Q: The target is the Elongation factor SelB fourth winged-helix domain-containing protein from Actinomycetes, and the binder is a nanobody. Both chains are numbered sequentially as shown.
Target sequence: MFHAPDADELASLGLGTRELAAAERTGRLLRLHDGIVLLPTAPALAMRTLTRLEQPFTTSQAQQALNTTRRIVVPLLEYLDSRVWTRRLDANHRVVVGQNH
Starting nanobody sequence: QVQLQESGGGLVQPGGSLRLSCAASGSISSLDYIGWYRQDPGKGRELVALIRRNGRLKYAGSVKGRFTISRDNAKNTVYLEMSSLKPEDTAVYYCNAMLKLSEYTVDLFWGQGTQVTVSS

In silico complex, binder last:
């Protein structure tokens, strides 16, 4: 679920810059910074896991709970912050924020 | 709505001790956690210590063994006992609390901060 292809894997699937942009526009994938590509459902699924963590939670706890890597969890958490689904309290700690945002 | 007011900050020499207090305007026993963050000019904010509803404690590694958090539910007050203070402990210390309202909804509460300065 929270695993992302690297650049070589994307190329082998025929997903260059134009193809990624087209798929993103049609809602078939989500692009995060640093070239990370996930399914569009990944943020909502992450939130279901993160709400069950003891708050505040750390980046490492999120990585472990989502069974993923730092390469993926950091841009995913930053995306969640930008959506105001999480709020960063310090370099390592976040809370899940209300959905009224 | 819970209002938080810190007190007890000040100037202290290295190796000294201080006790910070955070008085809450309402019951702290219902909060999911209450505790302390600190902010150093030029660095970001960092968690120092917190105490959870069930009494479990969390400390930053940099303060373990030197700082002790405690609470008095009857007085709606949480304390941070700081000993063996170092210049790097110099910061504004903020009381922070959280109340979880639902699966995806929390209230966060912050005090105004109290300055701690460790300097010779």
């Amino acid at each position: 679920m929270f695993h992302a292809p690297d650049a070589d894997e994307l190329a082998s699937l025929g997903l260059g810059t134009r193809e990624l942009a087209a798929a993103e526009r049609t809602g078939r994938l989500l692009r995060l910074h640093d070239g990370i590509v996930l399914l569009p459902t990944a943020p909502a699924l992450a939130m279901r896991t993160l709400t069950r963590l003891e708050q505040p939670f750390t980046t490492s706890q999120a990585q472990q709970a989502l069974n993923t890597t730092r390469r993926i969890v950091v841009p995913l958490l930053e995306y969640l912050d930008s959506r105001v689904w999480t709020r960063r309290l310090d370099a390592n700690h976040r809370v899940v924020v209300g959905q009224n945002h | 709505q819970v209002q938080l007011q810190e007190s007890g900050g000040g100037l202290v020499q290295p190796g000294g001790s201080l006790r910070l207090s955070c008085a809450a305007s309402g019951s702290i026993s219902s909060l999911d956690y209450i505790g302390w963050y600190r902010q150093d000019p030029g660095k970001g904010r960092e968690l120092v210590a917190l105490i959870r509803r069930n009494g479990r404690l969390k400390y930053a590694g940099s303060v373990k063994g030197r700082f002790t958090i405690s609470r008095d539910n009857a007085k709606n007050t949480v304390y941070l006992e700081m000993s063996s203070l170092k210049p790097e402990d110099t910061a504004v210390y903020y009381c922070n609390a959280m109340l979880k309202l639902s699966e995806y909804t929390v209230d966060l509460f912050w005090g105004q901060g109290t300055q701690v300065t460790v300097s010779s």
The structures here, like the binding changes, are a computational model's predictions, not observations. Step 1 joins R52→Q in CDR2 with Y104→A in CDR3. What happens?

A: The pair is predicted to be deleterious, so the parent sequence stays as it was. R52 forms a salt bridge with target E54 and its side chain bonds to the backbone of Q55; Q52 keeps only a hydrogen bond and packing with E54. Y104 packs on target M47, T51 and Q99 and pairs backbone to backbone with G98, while A104 holds no steady contact. Losing a large side chain at 104 may be part of the cost, but the edits came together.

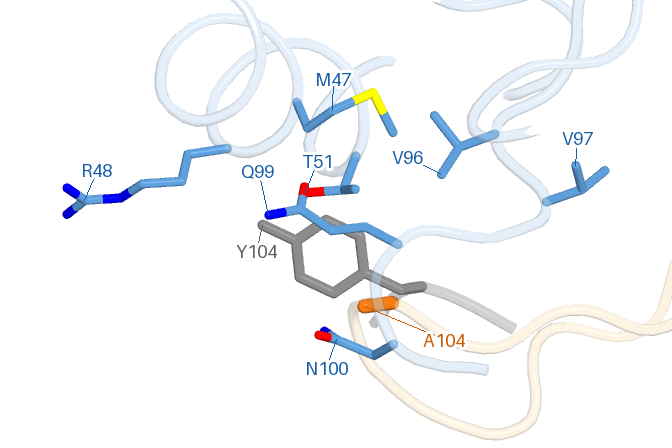
Y104→A with the old side chain gray, the new one orange, and target residues including M47, T51 and Q99 blue. Dashes in these pictures mark polar contacts in a single prediction; the discussion ignores those that don't recur across predictions.

Q: Step 2 makes a different edit at the same CDR2 position, R52→H, and adds K100→R in CDR3. Is it any different?

A: It is computed to be favorable, and both edits are carried forward. H52 still bonds to and packs on target E54, though the salt bridge and the link to Q55 are gone. K100 bonds to the backbone of target T51; R100 bonds to T51's side chain instead. Nearby, M98 gains packing on V95, V106 gains packing on V97, and E103 gains a backbone hydrogen bond to T51. These gains may outweigh the lost salt bridge, but neither edit can be credited alone.

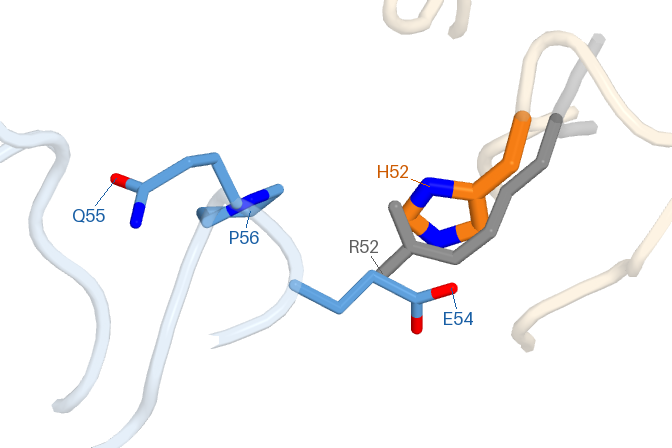
R52→H beside target E54, Q55 and P56.

Q: Step 3 tests R100→L and L108→Y, both in CDR3. How does the new parent sequence take them?

A: Badly: the pair is predicted to be strongly damaging and is dropped. R100 had its hydrogen bond to target T51, and L108 packed on V95. The model finds no dependable placement for the variant, so its new contacts cannot be read. Leucine's side chain cannot hydrogen-bond, which probably costs the T51 link; the share due to Y108 is unknown.

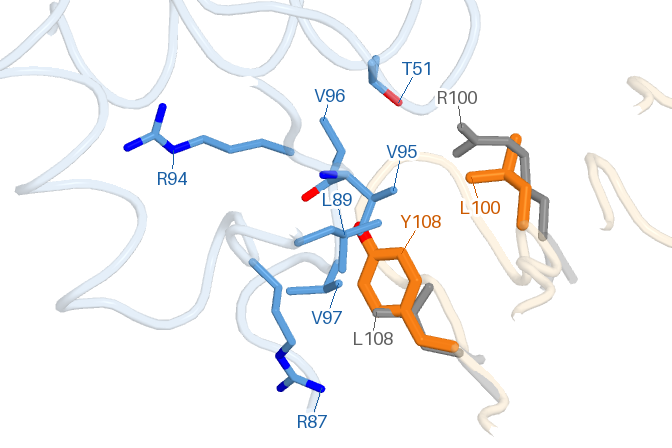
R100→L and L108→Y laid onto the earlier design's pose, near target T51, V95 and V97.

Q: Step 4 combines M98→Y with T105→R, again in CDR3. Where does that lead?

A: Predicted affinity rises, and both edits join the parent sequence. M98 packs on target Q55 and V95; Y98 keeps those contacts, adds packing on V96, and its side chain bonds to V96's backbone. T105 only grazed V97, and R105 finds nothing steady. There are losses too: E103's backbone bond to T51 and Y104's packing on M47 and T51. Tyrosine has a polar hydroxyl that methionine lacks, a likely contributor to the gain.

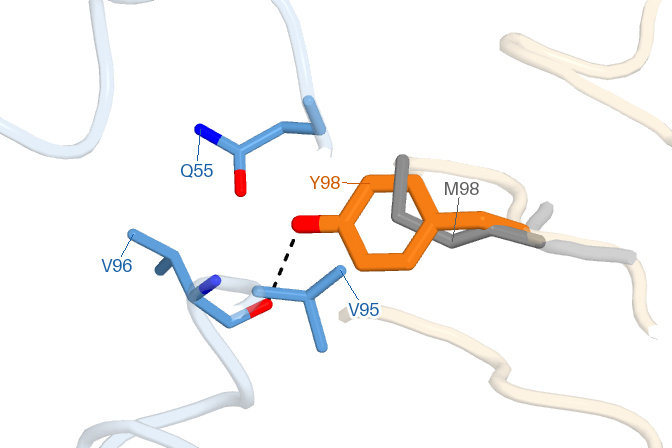
M98→Y beside target Q55, V95 and V96.

Q: Step 5 changes three CDR3 residues at once: Y104→M, V106→G and L108→V. Does the loop tolerate that?

A: More than tolerates it: the trio is predicted to be beneficial and is carried forward. Y104 was merely grazing target Q99, whereas M104 packs on R48 and T51. V106 packed on V97; G106 pairs with it backbone to backbone. L108's packing on V95 gives way to light touches by V108 on R87, L89, V95 and V97. R100 and E103 regain hydrogen bonds to T51, and W110 packs on L89, while K58 loses its packing on H93. Glycine's lack of a side chain may make the pairing at V97 easier, though the three edits are not separated.

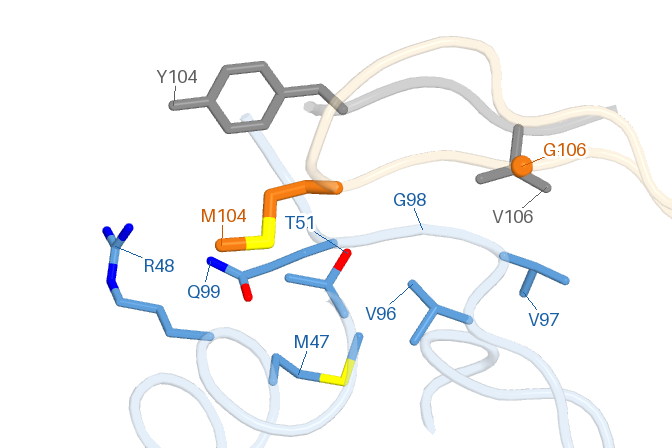
Y104→M and V106→G near target R48, T51, V97 and Q99.

Q: Step 6 trims two CDR3 side chains, Y98→A and E103→S. What is the effect?

A: It is computed to be highly unfavorable, and the parent sequence stands. A98 just grazes target V95, where Y98 packed on Q55, V95 and V96 and bonded to V96's backbone. S103 loses E103's backbone bond to T51, and R100 loses both of its bonds there. K58 gains a bond to H93 and V108 packs on V95, evidently too little to compensate. Alanine is probably too small to replace the tyrosine.

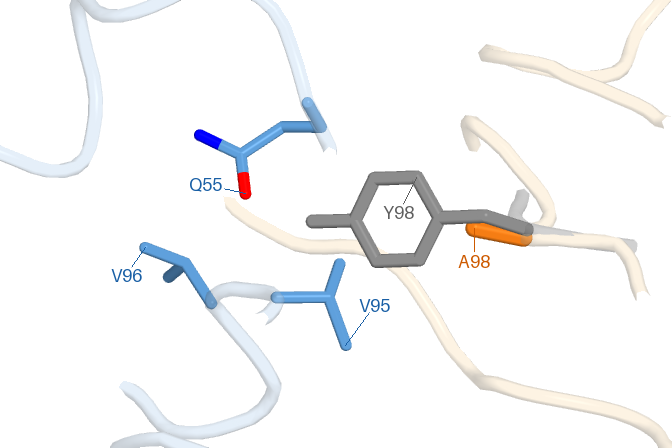
Y98→A beside target Q55, V95 and V96.

Q: Step 7 goes larger and greasier in CDR3, with E103→L and G106→Y. Any better?

A: No, this pair is predicted to be severely deleterious and is not kept. In the parent sequence, E103 makes a backbone bond to target T51 and G106 pairs with V97's backbone. No trustworthy arrangement emerges for L103 or Y106. Bulk at 106 may disturb the pairing with V97, but the result does not single out either edit.

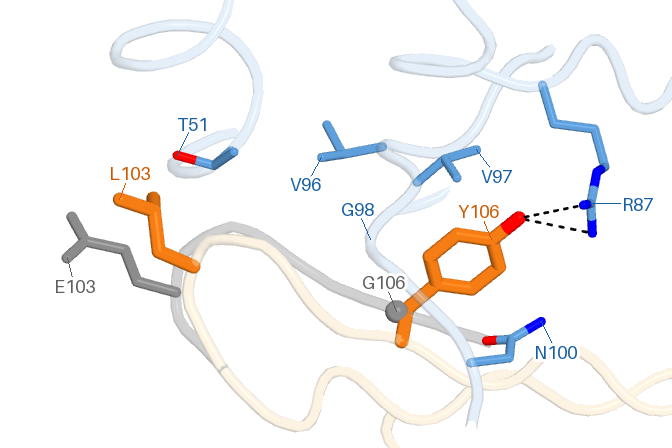
E103→L and G106→Y near target T51, V96, V97 and G98.

Q: Step 8 puts L50→H in CDR2 together with Y98→R in CDR3. How do they score?

A: Predicted affinity falls sharply, so the parent sequence is unchanged. L50 packs on target P56, and Y98 covers Q55, V95 and V96. The variant's placement is too uncertain to list replacements. A charged arginine is probably a poor match for the two valines, though H50 may contribute as well.

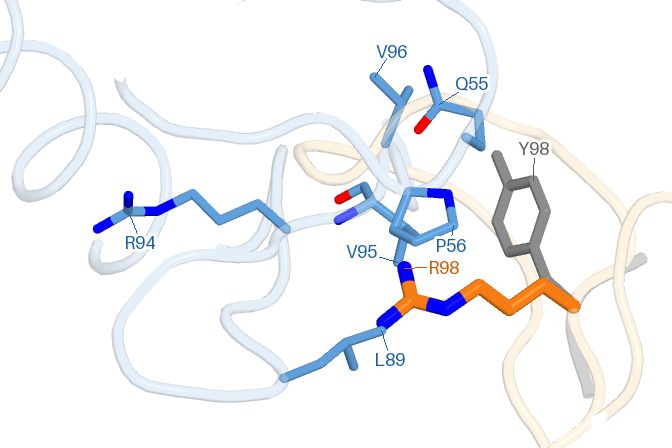
Y98→R laid onto the earlier design's pose, near target Q55, V95 and V96.

Q: Step 9 takes K58→G in CDR2 with R100→H and G106→L in CDR3. What does the model make of it?

A: It is predicted to be strongly deleterious, and none of the three is retained. K58 only brushes target H93, but R100 bonds to both the side chain and backbone of T51, and G106 pairs with V97. The model cannot place the new residues reliably. Histidine is shorter than arginine and may not reach T51 as well; the split among the edits stays open.

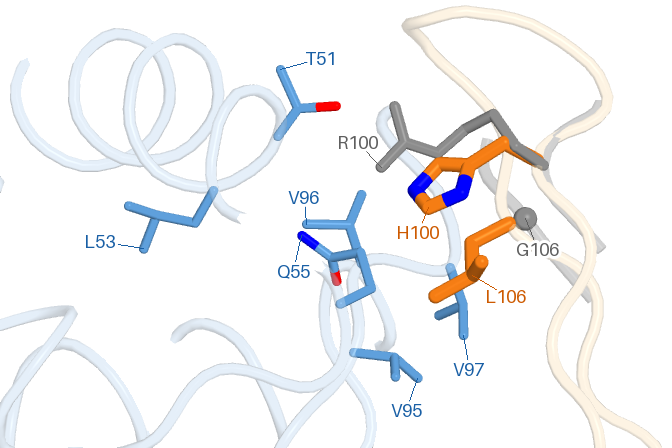
R100→H and G106→L laid onto the earlier design's pose, near target T51, V96 and V97.

Q: Step 10 removes the side chain at CDR3 position 98 with Y98→G and adds an aromatic one nearby with E103→F. Do they balance?

A: Not according to the model: the pair is computed to be unfavorable, and the parent sequence remains. G98 has no steady target contact. F103 keeps the backbone bond to target T51 and also packs on T51 and the target's own R52. K58 gains a bond to H93, and V108 packs on V95. The likeliest reading is that these additions do not replace what Y98's large side chain provides.

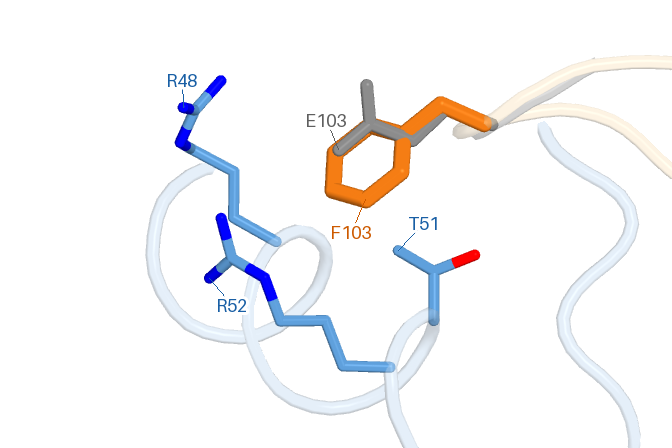
E103→F beside target R48, T51 and R52.

Q: Step 11 returns to R100→H, now with V108→P, both in CDR3. Does the new partner help?

A: The combination is predicted to be very damaging and is discarded. R100's two bonds to target T51 and V108's light touches on R87, L89, V95 and V97 are the contacts at stake. With no settled position for the variant, the contacts do not explain which edit does the harm.

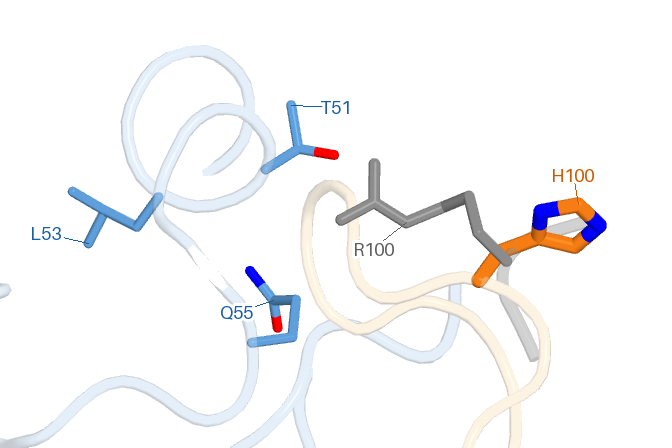
R100→H laid onto the earlier design's pose, near target T51, L53 and Q55.

Q: Step 12 pairs Y33→M in CDR1 with Y98→R in CDR3. What changes?

A: Predicted affinity drops by a large margin, and the parent sequence holds. M33 still packs on target P56 and V95 but loses Q55. R98 still packs on Q55 and V95 but loses V96, both the packing and the bond to its backbone. R100 also loses its bond to T51's side chain. Arginine's charge probably sits poorly beside the valines, with M33's share unresolved.

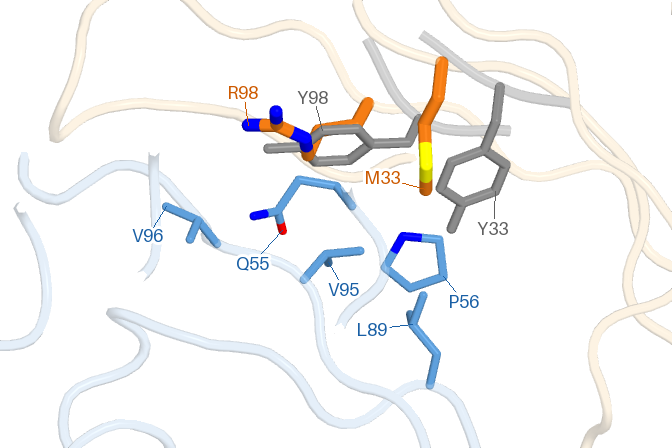
Y33→M and Y98→R near target Q55, P56, V95 and V96.

Q: Step 13 is gentler: L50→I in CDR2 and G106→V in CDR3. Is it tolerated?

A: It is predicted to be deleterious, so neither edit is adopted. I50 packs on target P56 just as L50 does. V106 packs on V97 but gives up the backbone pairing. R100 and E103 each lose a bond to T51, and M104 loses R48, against one gain, K58 bonding to H93. Since I50 preserves its contact, the side chain at 106 is the likelier source of trouble.

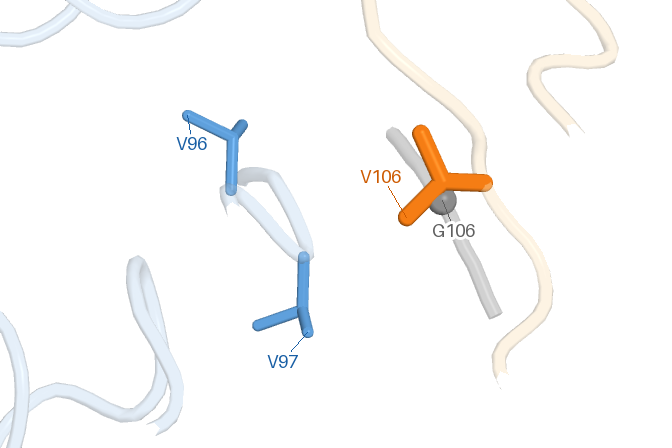
G106→V beside target V96 and V97.

Q: Step 14 tries Y33→E in CDR1 and G106→S in CDR3. Can polar residues work there?

A: This pair is computed to be highly unfavorable and goes no further. Y33 packs on target Q55, P56 and V95, and G106 pairs with V97; no firm placement exists for either replacement. A negative charge is probably a poor substitute for an aromatic ring beside proline and valine, but S106 may matter too.

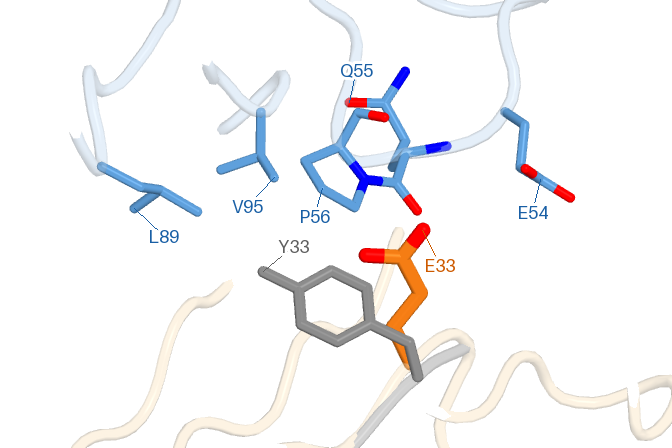
Y33→E laid onto the earlier design's pose, near target Q55, P56 and V95.

Q: Step 15 edits H52→F in CDR2 plus E103→P and M104→L in CDR3. What is the verdict?

A: It is predicted to be neutral, and the parent sequence is kept. F52 still packs on target E54. P103 only grazes T51, without E103's backbone bond. L104 packs on M47, T51 and Q99, where M104 packs on R48 and T51. Leucine and methionine are both sizeable and hydrophobic, which may be why the exchange costs so little overall.

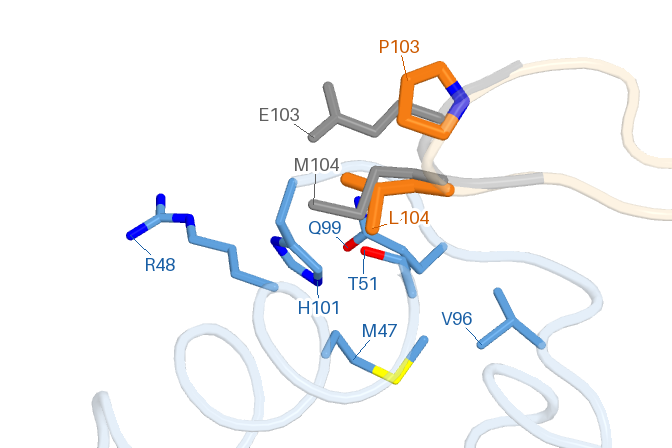
E103→P and M104→L near target M47, R48, T51 and Q99.

Q: Step 16 keeps the charges but alters the side chains in CDR3: E103→D and R105→K. Does that matter?

A: Hardly: the pair is predicted to be tolerated, with no real change, and is not carried forward. D103 keeps the backbone bond to target T51. K105 lightly touches V96, V97 and G98, as R105 does, missing only Q99. Preserved charge and similar contacts plausibly account for the flat result.

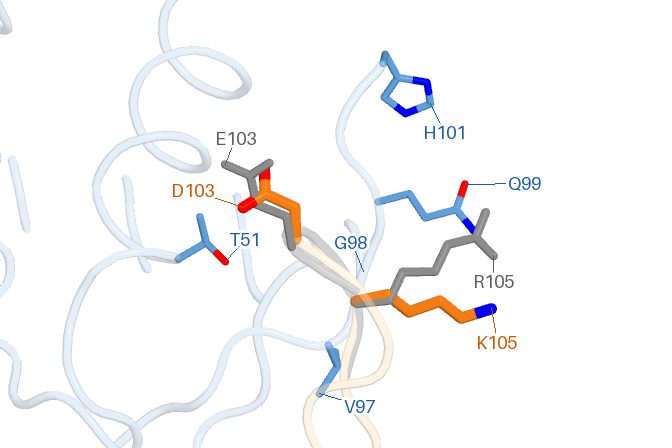
E103→D and R105→K near target T51, V97, G98 and Q99.

Q: Step 17 joins Y33→W in CDR1 with Y98→N and R105→T in CDR3. Does a larger aromatic residue at 33 pay off?

A: Not in this company: the trio is predicted to be severely damaging, and the parent sequence stays. Y33 and Y98 share target Q55 and V95, and the model offers no clear placement for their replacements. Asparagine is smaller than tyrosine and not aromatic, a probable weakness, but W33 cannot be judged separately.

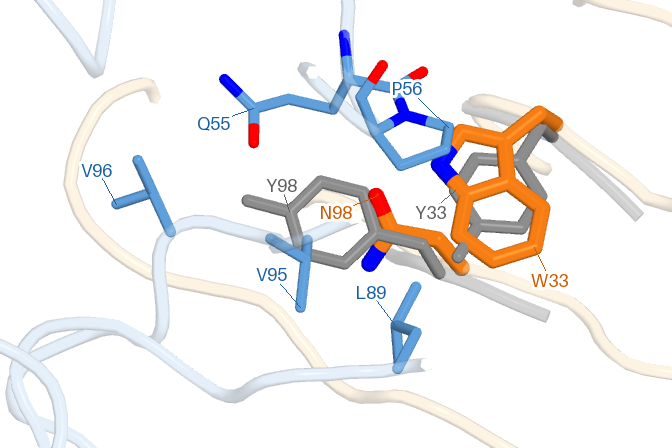
Y33→W and Y98→N near target Q55, P56, V95 and V96.

Q: Step 18 restores methionine at CDR3 position 98 with Y98→M and sets R105→T beside it. What follows?

A: Predicted affinity falls, and the edits are rejected. M98 packs on target Q55 and V95 but loses V96 and the bond to its backbone. T105 gains packing on G98 and N100, yet R100 and E103 each lose a bond to T51. Methionine's lack of a hydroxyl is a likely part of the cost.

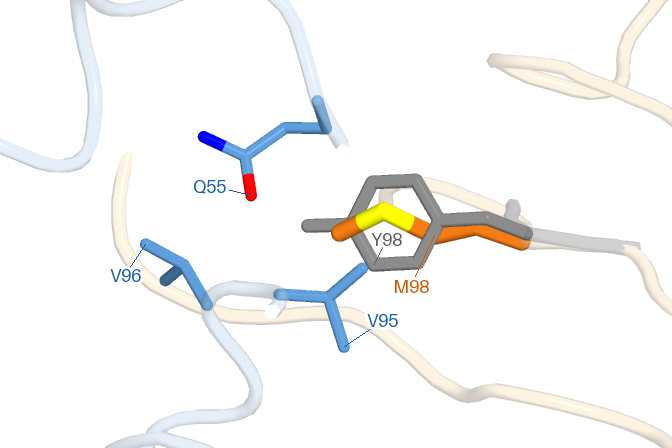
Y98→M beside target Q55, V95 and V96.

Q: Step 19 uses phenylalanine twice in CDR3, Y98→F and V108→F. Is an aromatic ring enough at 98?

A: Apparently not: the pair is predicted to be deleterious, and the parent sequence is unchanged. F98 packs on target Q55 and V95 but loses V96 and the backbone bond. F108 packs on R87 and V97 in place of V108's lighter touches. Phenylalanine is tyrosine without the hydroxyl, so that group probably matters, though F108 could share the blame.

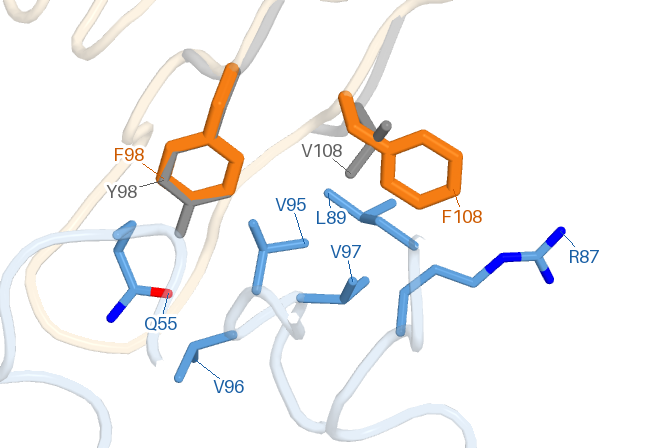
Y98→F and V108→F near target Q55, R87, V95, V96 and V97.

Q: Which sequence is best overall, and how does it differ from the start?

A: It is the parent sequence set at step 5, carrying R52→H, K100→R, M98→Y, T105→R, Y104→M, V106→G and L108→V. Its predicted improvement over the start is large.
Best nanobody sequence: QVQLQESGGGLVQPGGSLRLSCAASGSISSLDYIGWYRQDPGKGRELVALIHRNGRLKYAGSVKGRFTISRDNAKNTVYLEMSSLKPEDTAVYYCNAYLRLSEMRGDVFWGQGTQVTVSS

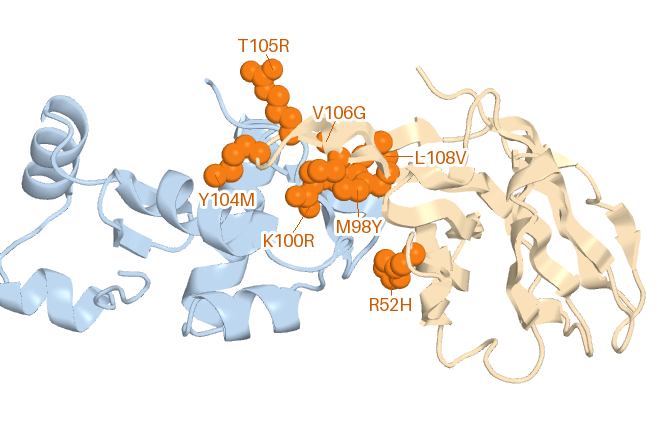
The whole complex, target pale blue and binder pale orange, with side chains that differ from the start as orange spheres.

Q: What, then, does this target want from a binder?

A: The predictions favor tyrosine at 98, whose ring packs on target Q55, V95 and V96 while its side chain bonds to V96's backbone. Every replacement tried in that design scores worse, always alongside other edits. They also favor arginine at 100 for T51, with leucine and histidine best avoided, and glycine at 106 for backbone pairing with V97, where every side chain tried accompanies a loss.

At 104, a sizeable hydrophobic residue such as methionine or leucine looks suitable; alanine does not. Tyrosine at 33 and a hydrophobic residue at 50 suit the patch around P56, though no edit there was tested alone. Valine at 108 belongs to the best design, and tyrosine, proline and phenylalanine all appear in losing combinations. Position 52 is more flexible: histidine and phenylalanine both appear in designs that hold up, each packing on E54. Positions 103 and 105 accept the swaps to aspartate and lysine together.

Framework residues Y37, R45 and L47 contact L89, D90 and H93 throughout and were never varied, so keeping them is the cautious choice. The main things to avoid are small or charged residues at 98 and added side chains at 106.